Student: A tryptophan sits amid the helices of this site on the homeodomain-like domain-containing protein of Halolactibacillus halophilus, and a 67-residue minibinder is modelled against it.

The target sequence is: MINMNDCIDSVRLFTEKEDIMIINFKYINGKKPKEIAKLMNRDEAQISNRIDALVSSNEWAKSLHVMQLKTKARVRELRNKKIIERHESGMSRHEISKELGIAKQTVTNVVMRWRNEKNLSES

The starting binder is: DEEEKARRTLERLKEEVKSNPKTLTKEEFREIRSELYEIFDNVPDNEELFEEVQALLAELVIVFLAR

This is the structural model for those sequences.
Amino acid sequence: MINMNDCIDSVRLFTEKEDIMIINFKYINGKKPKEIAKLMNRDEAQISNRIDALVSSNEWAKSLHVMQLKTKARVRELRNKKIIERHESGMSRHEISKELGIAKQTVTNVVMRWRNEKNLSES
Amino acid sequence: DEEEKARRTLERLKEEVKSNPKTLTKEEFREIRSELYEIFDNVPDNEELFEEVQALLAELVIVFLAR
């Protein structure tokens, strides 16, 4: 009951083959940590922690991580631009959600943030 | 145009990786990475191209890890 450290010590280490599988699943196959965990019979937290460890210790994995962040940011910027263009053209948030296949709350958040930024720049 | 240039560059880089996957030096990897970042910076509105760049970087990481 007292060996919390022993439980931590029993955590299975990742092999080189498993590291390659994680990179393949995450960056080539586009799978999320939860999906990877199921495929490898591991906890989601173990998968996420291993990705973080690879990124911090491997220059190339770090480069891949940085590129994924840049890509996600650019994709989000493009999505937001599409939402605002349609909003400015007079489309309702519901119509925008249906046309772009984006959750209504996401459309609302994007429009509200844009309005706040516009109001601040005009004042 | 910049998208055509980026695609030609990407095809060249894919062939370089394919030809010498096990013998690429760390310096060669850094040069390829730099060119991929330039593609990303020069063609910001092409989601498909971003995915191709990321896929090639992942292949390089796998080559490095397999050594």
């Amino acid at each position: 009951m007292i060996n919390m450290n022993d439980c931590i010590d029993s955590v299975r280490l990742f092999t080189e083959k498993e590291d390659i599988m994680i990179i393949n699943f995450k960056y080539i196959n586009g799978k999320k940590p939860k999906e990877i965990a199921k495929l490898m019979n591991r906890d989601e937290a173990q998968i996420s922690n291993r990705i973080d460890a690879l990124v911090s210790s491997n220059e190339w994995a770090k480069s891949l991580h940085v590129m994924q962040l840049k890509t996600k940011a650019r994709v989000r910027e493009l999505r937001n631009k599409k939402i605002i263009e349609r909003h400015e053209s007079g489309m309702s948030r519901h119509e925008i959600s249906k046309e772009l296949g984006i959750a209504k709350q996401t459309v609302t958040n994007v429009v509200m943030r844009w309005r706040n930024e516009k109001n601040l720049s005009e004042s | 145009d910049e998208e055509e240039k980026a695609r030609r560059t990407l095809e060249r880089l894919k062939e370089e990786v394919k030809s010498n996957p096990k013998t690429l030096t760390k310096e060669e990897f850094r040069e390829i990475r730099s060119e991929l970042y330039e593609i990303f910076d020069n063609v910001p509105d092409n989601e498909e191209l971003f995915e191709e760049v990321q896929a090639l970087l992942a292949e390089l990481v796998i080559v490095f890890l397999a050594r």

How do they meet?

Tutor: That tryptophan, target Trp60, touches Phe29, Arg30 and Arg33 of binder helix 2, and Val61 and Phe64 of helix 3. The same helices extend along target Met67, Thr71 and Arg74. All structures and binding effects here are computed, and only experiments could confirm them. Each trial mutates the baseline, meaning the best binder so far.

Student: Trial 1 combines R30K, P44E and E47W. Arg30 forms a salt bridge with target Glu59, loop residue Pro44 grazes target Arg74 and Leu78, and Glu47 in helix 3 rests on target Val75. Is this harmful or helpful?

Tutor: Harmful, by prediction. The variant cannot be placed reliably, so no contacts single out a culprit.

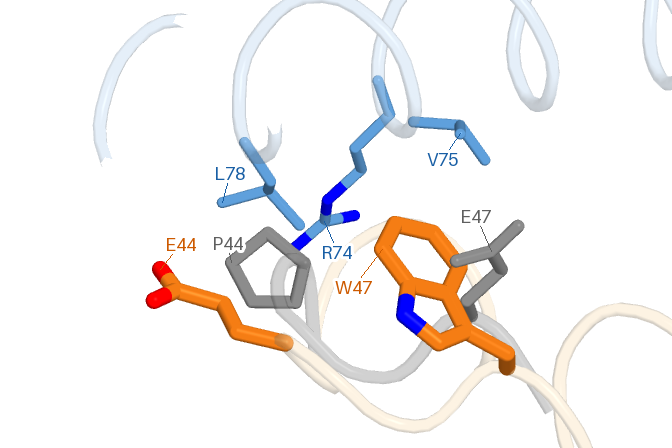
E47W and P44E are shown with old side chains gray, new ones orange, and target Arg74, Val75 and Leu78 blue. Throughout, dashed lines are the polar contacts of just the one model drawn; a bond that most other predictions lack is treated as absent in the text.

Student: Trial 2 makes L36E, E59D and V61T. Leu36 has no stable target contact, the binder's own Glu59 brushes target Ile28, and Val61 nestles among target Ile23, Trp60, Ala61 and Leu64. How does binding compare?

Tutor: It is predicted to bind far worse than the baseline, with no dependable pose. Threonine may bury a hydroxyl in a greasy patch, though the other mutations could also contribute.

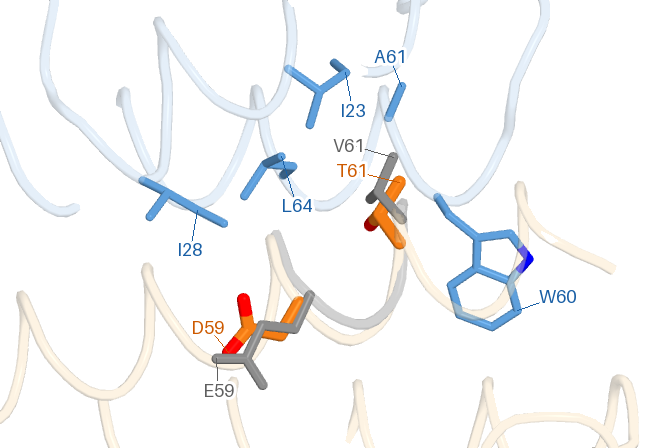
V61T and E59D are overlaid on the earlier pose beside target Ile23, Ile28, Trp60, Ala61 and Leu64.

Student: Trial 3 is E47G alone, at the contact with target Val75. Is the binder likely to be stickier?

Tutor: No, it is expected to be far less sticky, and its placement is uncertain. Glycine removes the side chain and may loosen helix 3.

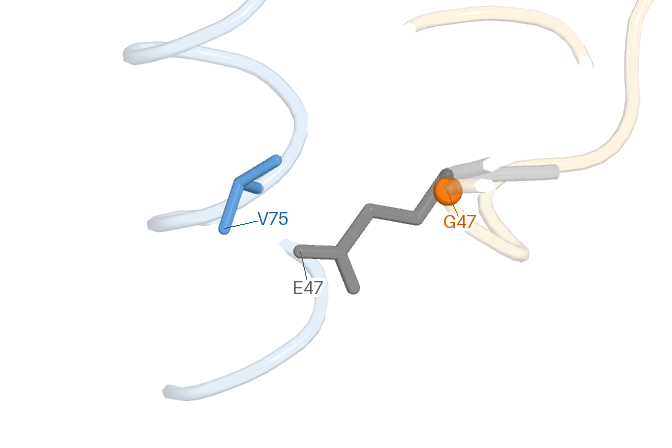
E47G is overlaid on the earlier pose beside target Val75.

Student: Trial 4 brings R30W, L36F and L65K. Arg30 meets target Glu59 and Trp60, Leu36 lacks a steady partner, and Leu65 in helix 3 skims the patch around target Asp19, Ile20 and Ile23. Does this hurt or help?

Tutor: It hurts predicted binding greatly, leaving no trustworthy pose. Tryptophan cannot keep the salt bridge, but that is only one possible cause.

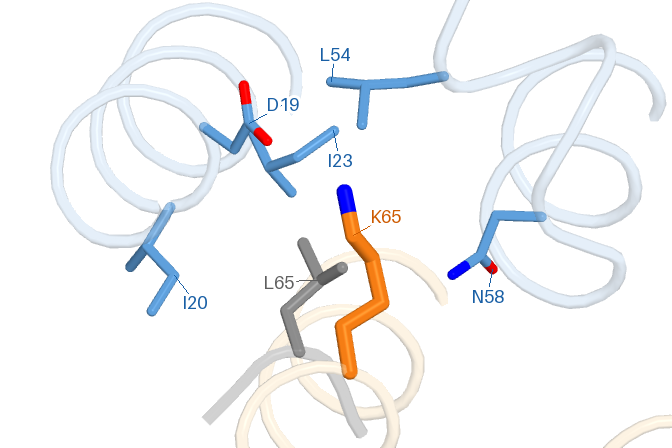
L65K is overlaid on the earlier pose near target Asp19, Ile20, Ile23 and Asn58.

Student: Trial 5 is F29Q, where phenylalanine lies against target Trp60. Does it raise, lower or preserve binding?

Tutor: It raises predicted binding and becomes the baseline. Gln29 still touches Trp60 and adds a hydrogen bond, which may suit the indole ring's polar edge. Binder Tyr37 gains a hydrogen bond to target Ser63, and binder Asp41 a salt bridge to target Lys70, while Arg30 and Arg33 lose their bridges to target Glu59.

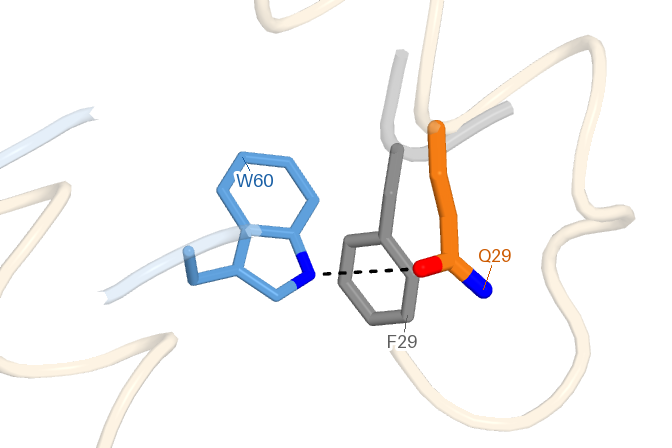
F29Q is shown beside target Trp60, with the old binder overlaid on the new pose.

Student: Trial 6 combines T9E, R33N and Q54L. Thr9 in helix 1 has no lasting contact, Arg33 lies against target Glu59, Trp60 and Ser63, and Gln54 in helix 3 grazes target Tyr27, Ile28, Leu64 and Thr71. How would you categorise the set?

Tutor: Affinity-enhancing in the predictions, so all three carry forward. Glu9 stays unengaged, Asn33 touches target Trp60 and hydrogen-bonds to Ser63, and Leu54 settles against target Leu64, Met67 and Gln68. Binder Arg30 regains its salt bridge. Leucine plausibly suits that largely nonpolar surface, but no mutation can take sole credit.

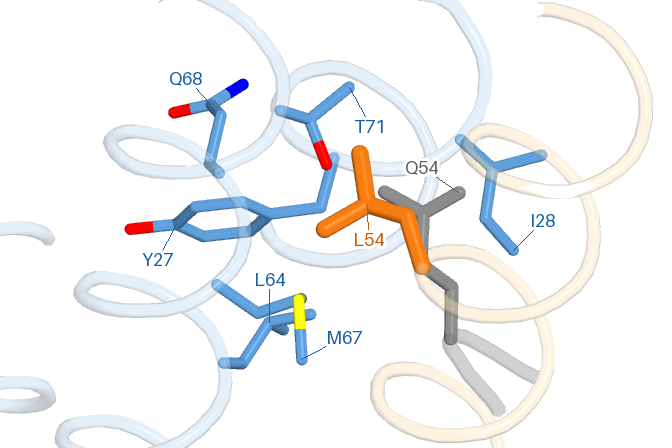
Q54L is shown among target Tyr27, Ile28, Leu64, Met67, Gln68 and Thr71.

Student: Trial 7 is F50L in helix 3, where the ring leans on target Arg74. Helpful or harmful?

Tutor: Very harmful, as modelled. Leu50 still reaches Arg74, but other contacts go, including binder Asp41's salt bridge. A flat aromatic face may support the arginine and its surroundings better.

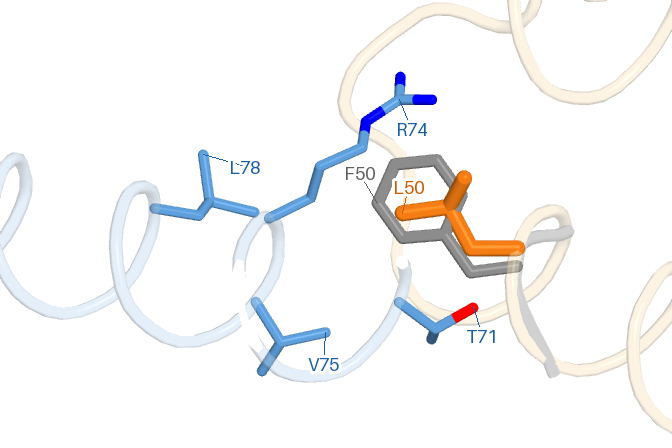
F50L is shown with target Thr71, Arg74, Val75 and Leu78.

Student: Trial 8 makes L54Y, L57M and I62V along helix 3. Leu54 and Leu57 share target Leu64 and Met67, and Ile62 contacts target Ile20. How does it compare with the baseline?

Tutor: Its computed binding is far worse. Tyr54 hydrogen-bonds to target Gln68 and the Tyr27 backbone, yet Met57 trades target Leu64 for Ser63, and Val62 scarcely reaches Ile20. Binder Gln29 and Tyr37 also lose hydrogen bonds. Perhaps the new bonds cannot repay a disturbed fit.

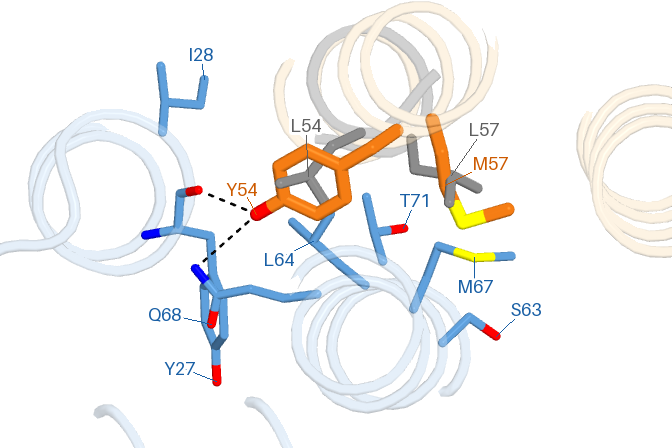
L54Y and L57M are shown with target Tyr27, Ser63, Leu64, Met67 and Gln68.

Student: Trial 9 is D41S, at the helix 2 aspartate paired with target Lys70. Likely stickier?

Tutor: No, predicted to be much less sticky, without a reliable pose. Serine lacks the negative charge, which may matter beside target Lys70 and Arg74.

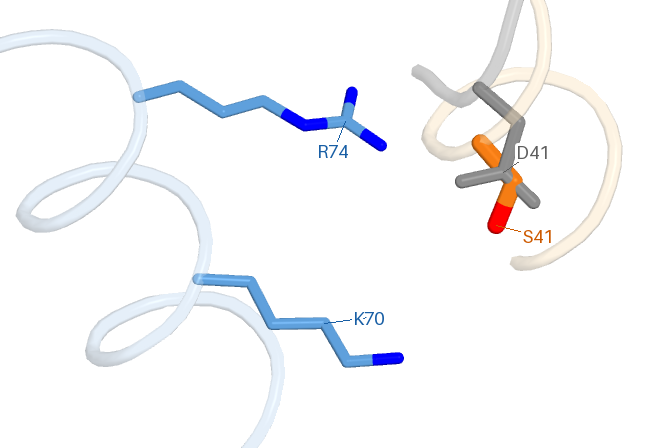
D41S is shown with target Lys70 and Arg74.

Student: Trial 10 is D1S, at the binder's first residue, which makes no steady target contact. Does it hurt or help?

Tutor: It helps predicted binding and joins the baseline. Ser1 finds no partner either, and binder Asp41 and Asp45 lose their salt bridges to target Lys70 and Arg74. The contacts do not explain the gain, and they caution against blaming trial 9 on a lost bridge alone.

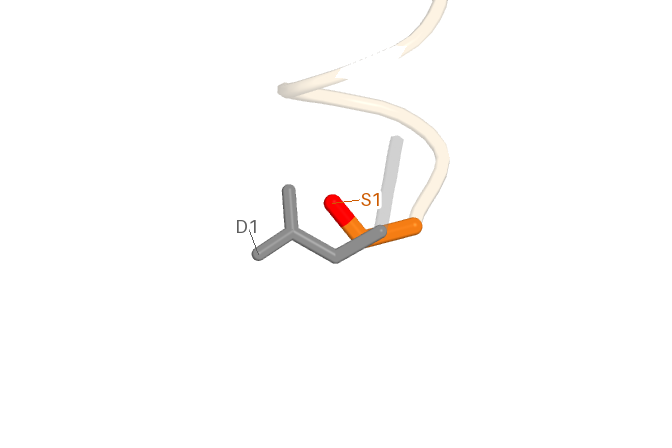
D1S is shown with no target residue close enough to draw.

Student: Trial 11 combines R30I, F40H and P44W. Arg30 pairs with target Glu59, Phe40 in helix 2 lies among target Met67, Lys70, Thr71 and Arg74, and Pro44's backbone hydrogen-bonds to that arginine. Is binding raised, lowered or preserved?

Tutor: Lowered sharply, the prediction says, with no clear placement. Lost charge pairing, a more polar ring or a reshaped loop could each contribute.

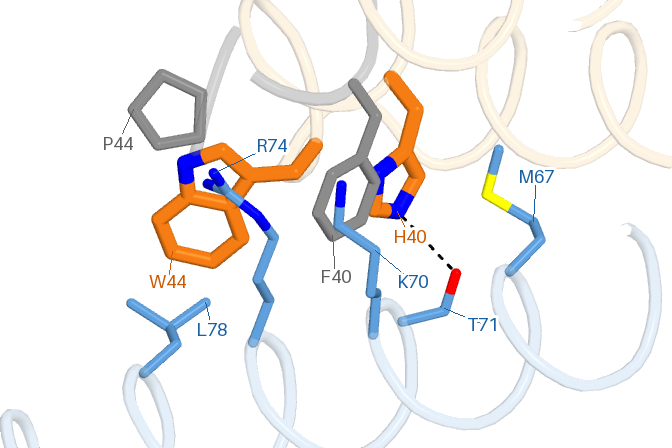
F40H and P44W are shown with target Met67, Lys70, Thr71, Arg74 and Leu78.

Student: Trial 12 is A66V, where the end of helix 3 brushes target Glu16 and Ile20. Which category is that?

Tutor: Strongly affinity-reducing, as computed. Val66 only grazes Glu16, binder Leu65 loses target Ile20, and binder Glu47 loses target Leu78. Valine is less comfortable in helices than alanine, but the contacts hardly explain so large an effect.

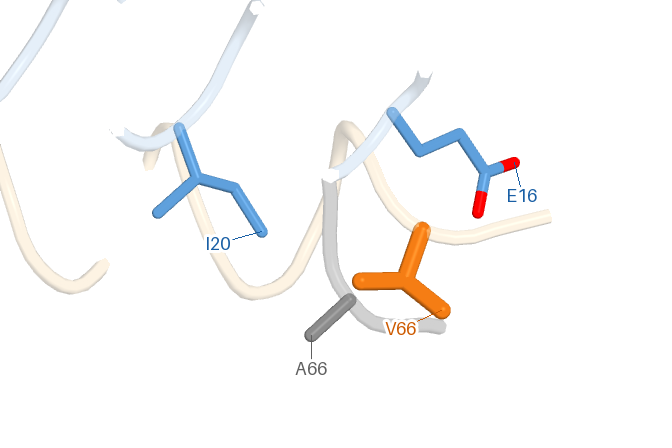
A66V is shown with target Glu16 and Ile20.

Student: Trial 13 takes F40H alone, changing the ring amid target Met67, Lys70, Thr71 and Arg74. Harmful or helpful?

Tutor: Predicted to be harmful. His40 stays against Met67 and Lys70 and makes hydrogen bonds with Thr71 and Arg74, while binder Asp41 and Asp45 recover their salt bridges. Even so, phenylalanine's nonpolar packing seems worth more here.

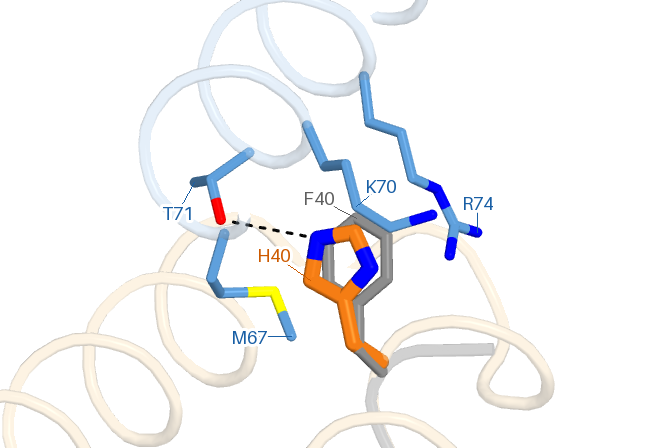
F40H is shown with target Met67, Lys70, Thr71 and Arg74.

Student: Trial 14 is L57A, at the leucine touching target Leu64 and Met67. How does this binder compare?

Tutor: It is expected to bind far worse. Ala57 keeps only Met67, and binder Phe40 loses its hold on that methionine. The shorter side chain probably leaves a gap in the hydrophobic centre.

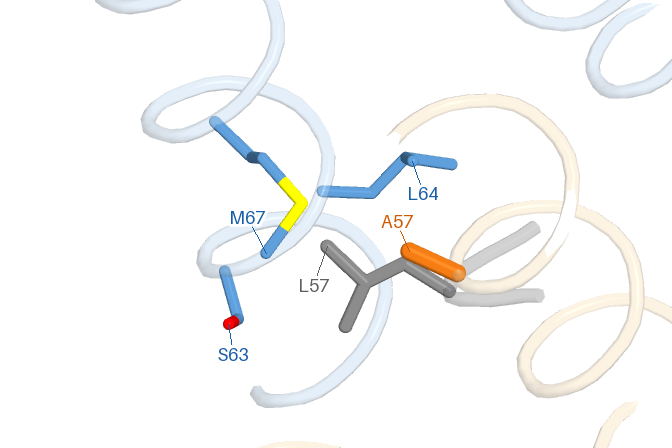
L57A is shown with target Ser63, Leu64 and Met67.

Student: Trial 15 makes R30K, F50N and L65I. Arg30 engages target Glu59 and Trp60, Phe50 meets target Thr71 and Arg74, and Leu65 covers target Asp19 and Ile20. Any stickier?

Tutor: No, far less sticky by prediction, and the pose is unresolved. Losing the Phe50 ring would fit trial 7, although its share cannot be separated here.

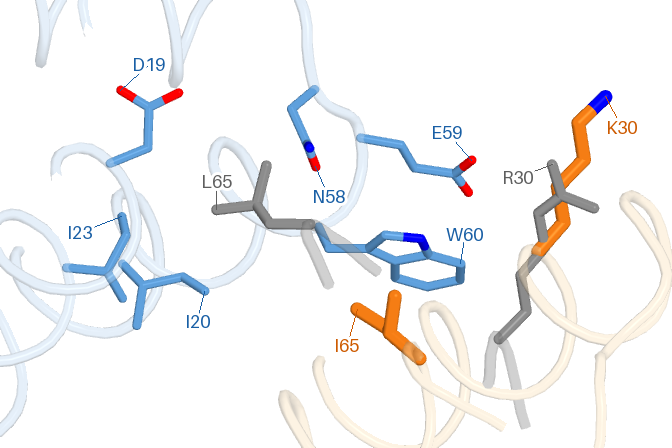
L65I and R30K are overlaid on the earlier pose near target Asp19, Ile20, Glu59 and Trp60.

Student: Trial 16 is K26L, at a helix 2 lysine that just reaches target Trp60. Does it help or hurt?

Tutor: It hurts modelled binding badly. Leu26 touches Trp60 just as lightly, and binder Leu65 loses target Asp19. Those small changes leave the result unexplained.

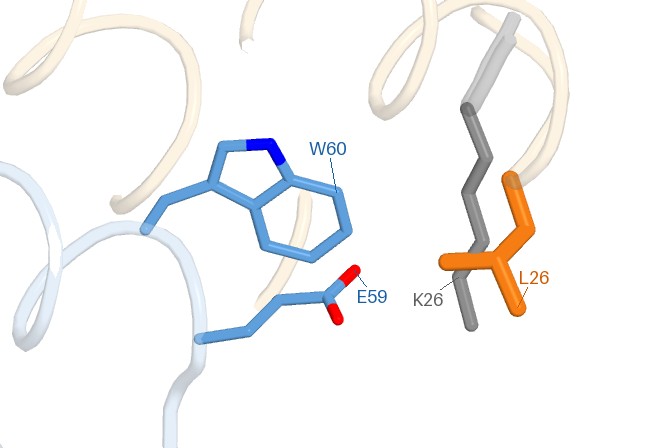
K26L is shown with target Glu59 and Trp60.

Student: Trial 17 is E47D. Glu47 now lies against both Val75 and Leu78 of the target. Does binding rise, fall or hold?

Tutor: Predicted binding falls steeply. Asp47 keeps the charge but hardly reaches either residue, suggesting that side-chain length matters.

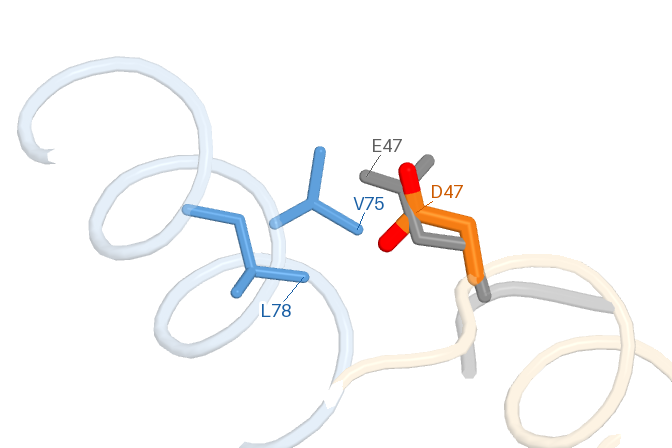
E47D is shown with target Val75 and Leu78.

Student: Trial 18 is E47I, at that same contact with target Val75 and Leu78. How is it categorised?

Tutor: Affinity-reducing in the predictions, though less severely. Ile47 contacts both and adds target Arg74, but binder Arg30 loses target Trp60, and binder Tyr37 loses target Lys70 and its bond to the Ser63 backbone. Local packing may come at the expense of fit elsewhere.

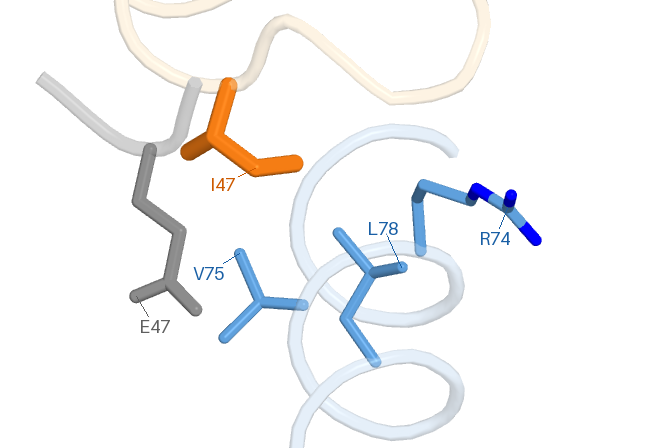
E47I is shown with target Arg74, Val75 and Leu78.

Student: Trial 19 tries E47W alone, again replacing the glutamate beside target Val75 and Leu78. Helpful or harmful?

Tutor: Very harmful to the modelled complex. Trp47 keeps both contacts, and binder Ala66 gains a backbone hydrogen bond to target Glu16, so the contacts offer no clear reason. Glutamate may supply a combination of reach and charge that glycine, aspartate, isoleucine and tryptophan each lack.

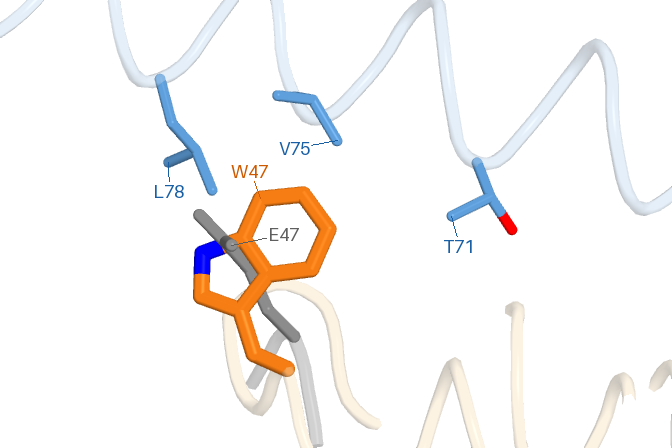
E47W is shown with target Thr71, Val75 and Leu78.

Student: Which design is best overall?

Tutor: The one from trial 10, carrying D1S, T9E, F29Q, R33N and Q54L. It is predicted to bind far better than the start, with a confidently modelled interface.

Its sequence is: SEEEKARRELERLKEEVKSNPKTLTKEEQREINSELYEIFDNVPDNEELFEEVLALLAELVIVFLAR

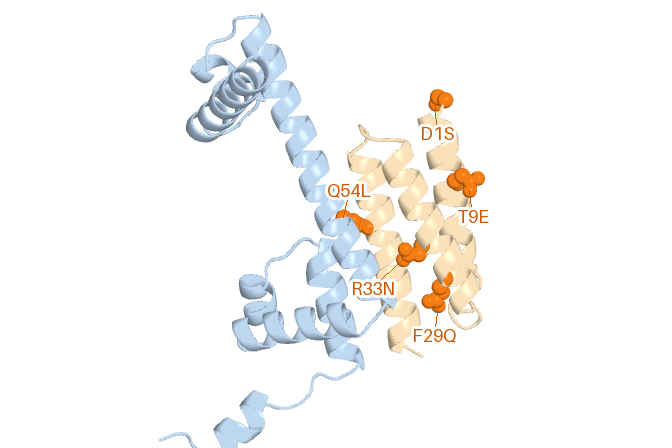
The final complex shows the target in pale blue and the binder in pale orange, with side chains that differ from the start as orange spheres.

Student: So what does this target want from a binder?

Tutor: Around target Trp60, the predictions favor polar partners on helix 2: Gln29 bonding to the tryptophan, Arg30 pairing with target Glu59, and Asn33 and Tyr37 bonding to target Ser63. On helix 3 they favor a nonpolar face, with Val61 and Phe64 against the tryptophan, Leu54 and Leu57 against target Met67, and Ile62 and Leu65 over target Ile20. Several of these were changed only in groups or never, so their individual worth is less certain.

Near target Thr71 and Arg74, they favor the aromatic rings of binder Phe40 and Phe50, flanked by acidic Asp41 and full-length Glu47. They disfavor shrinking binder positions 47, 50 or 57, trading snug nonpolar packing for extra hydrogen bonds at 40, and adding hydrophobic side chains at the rim, as tried at 26, 47 and 66.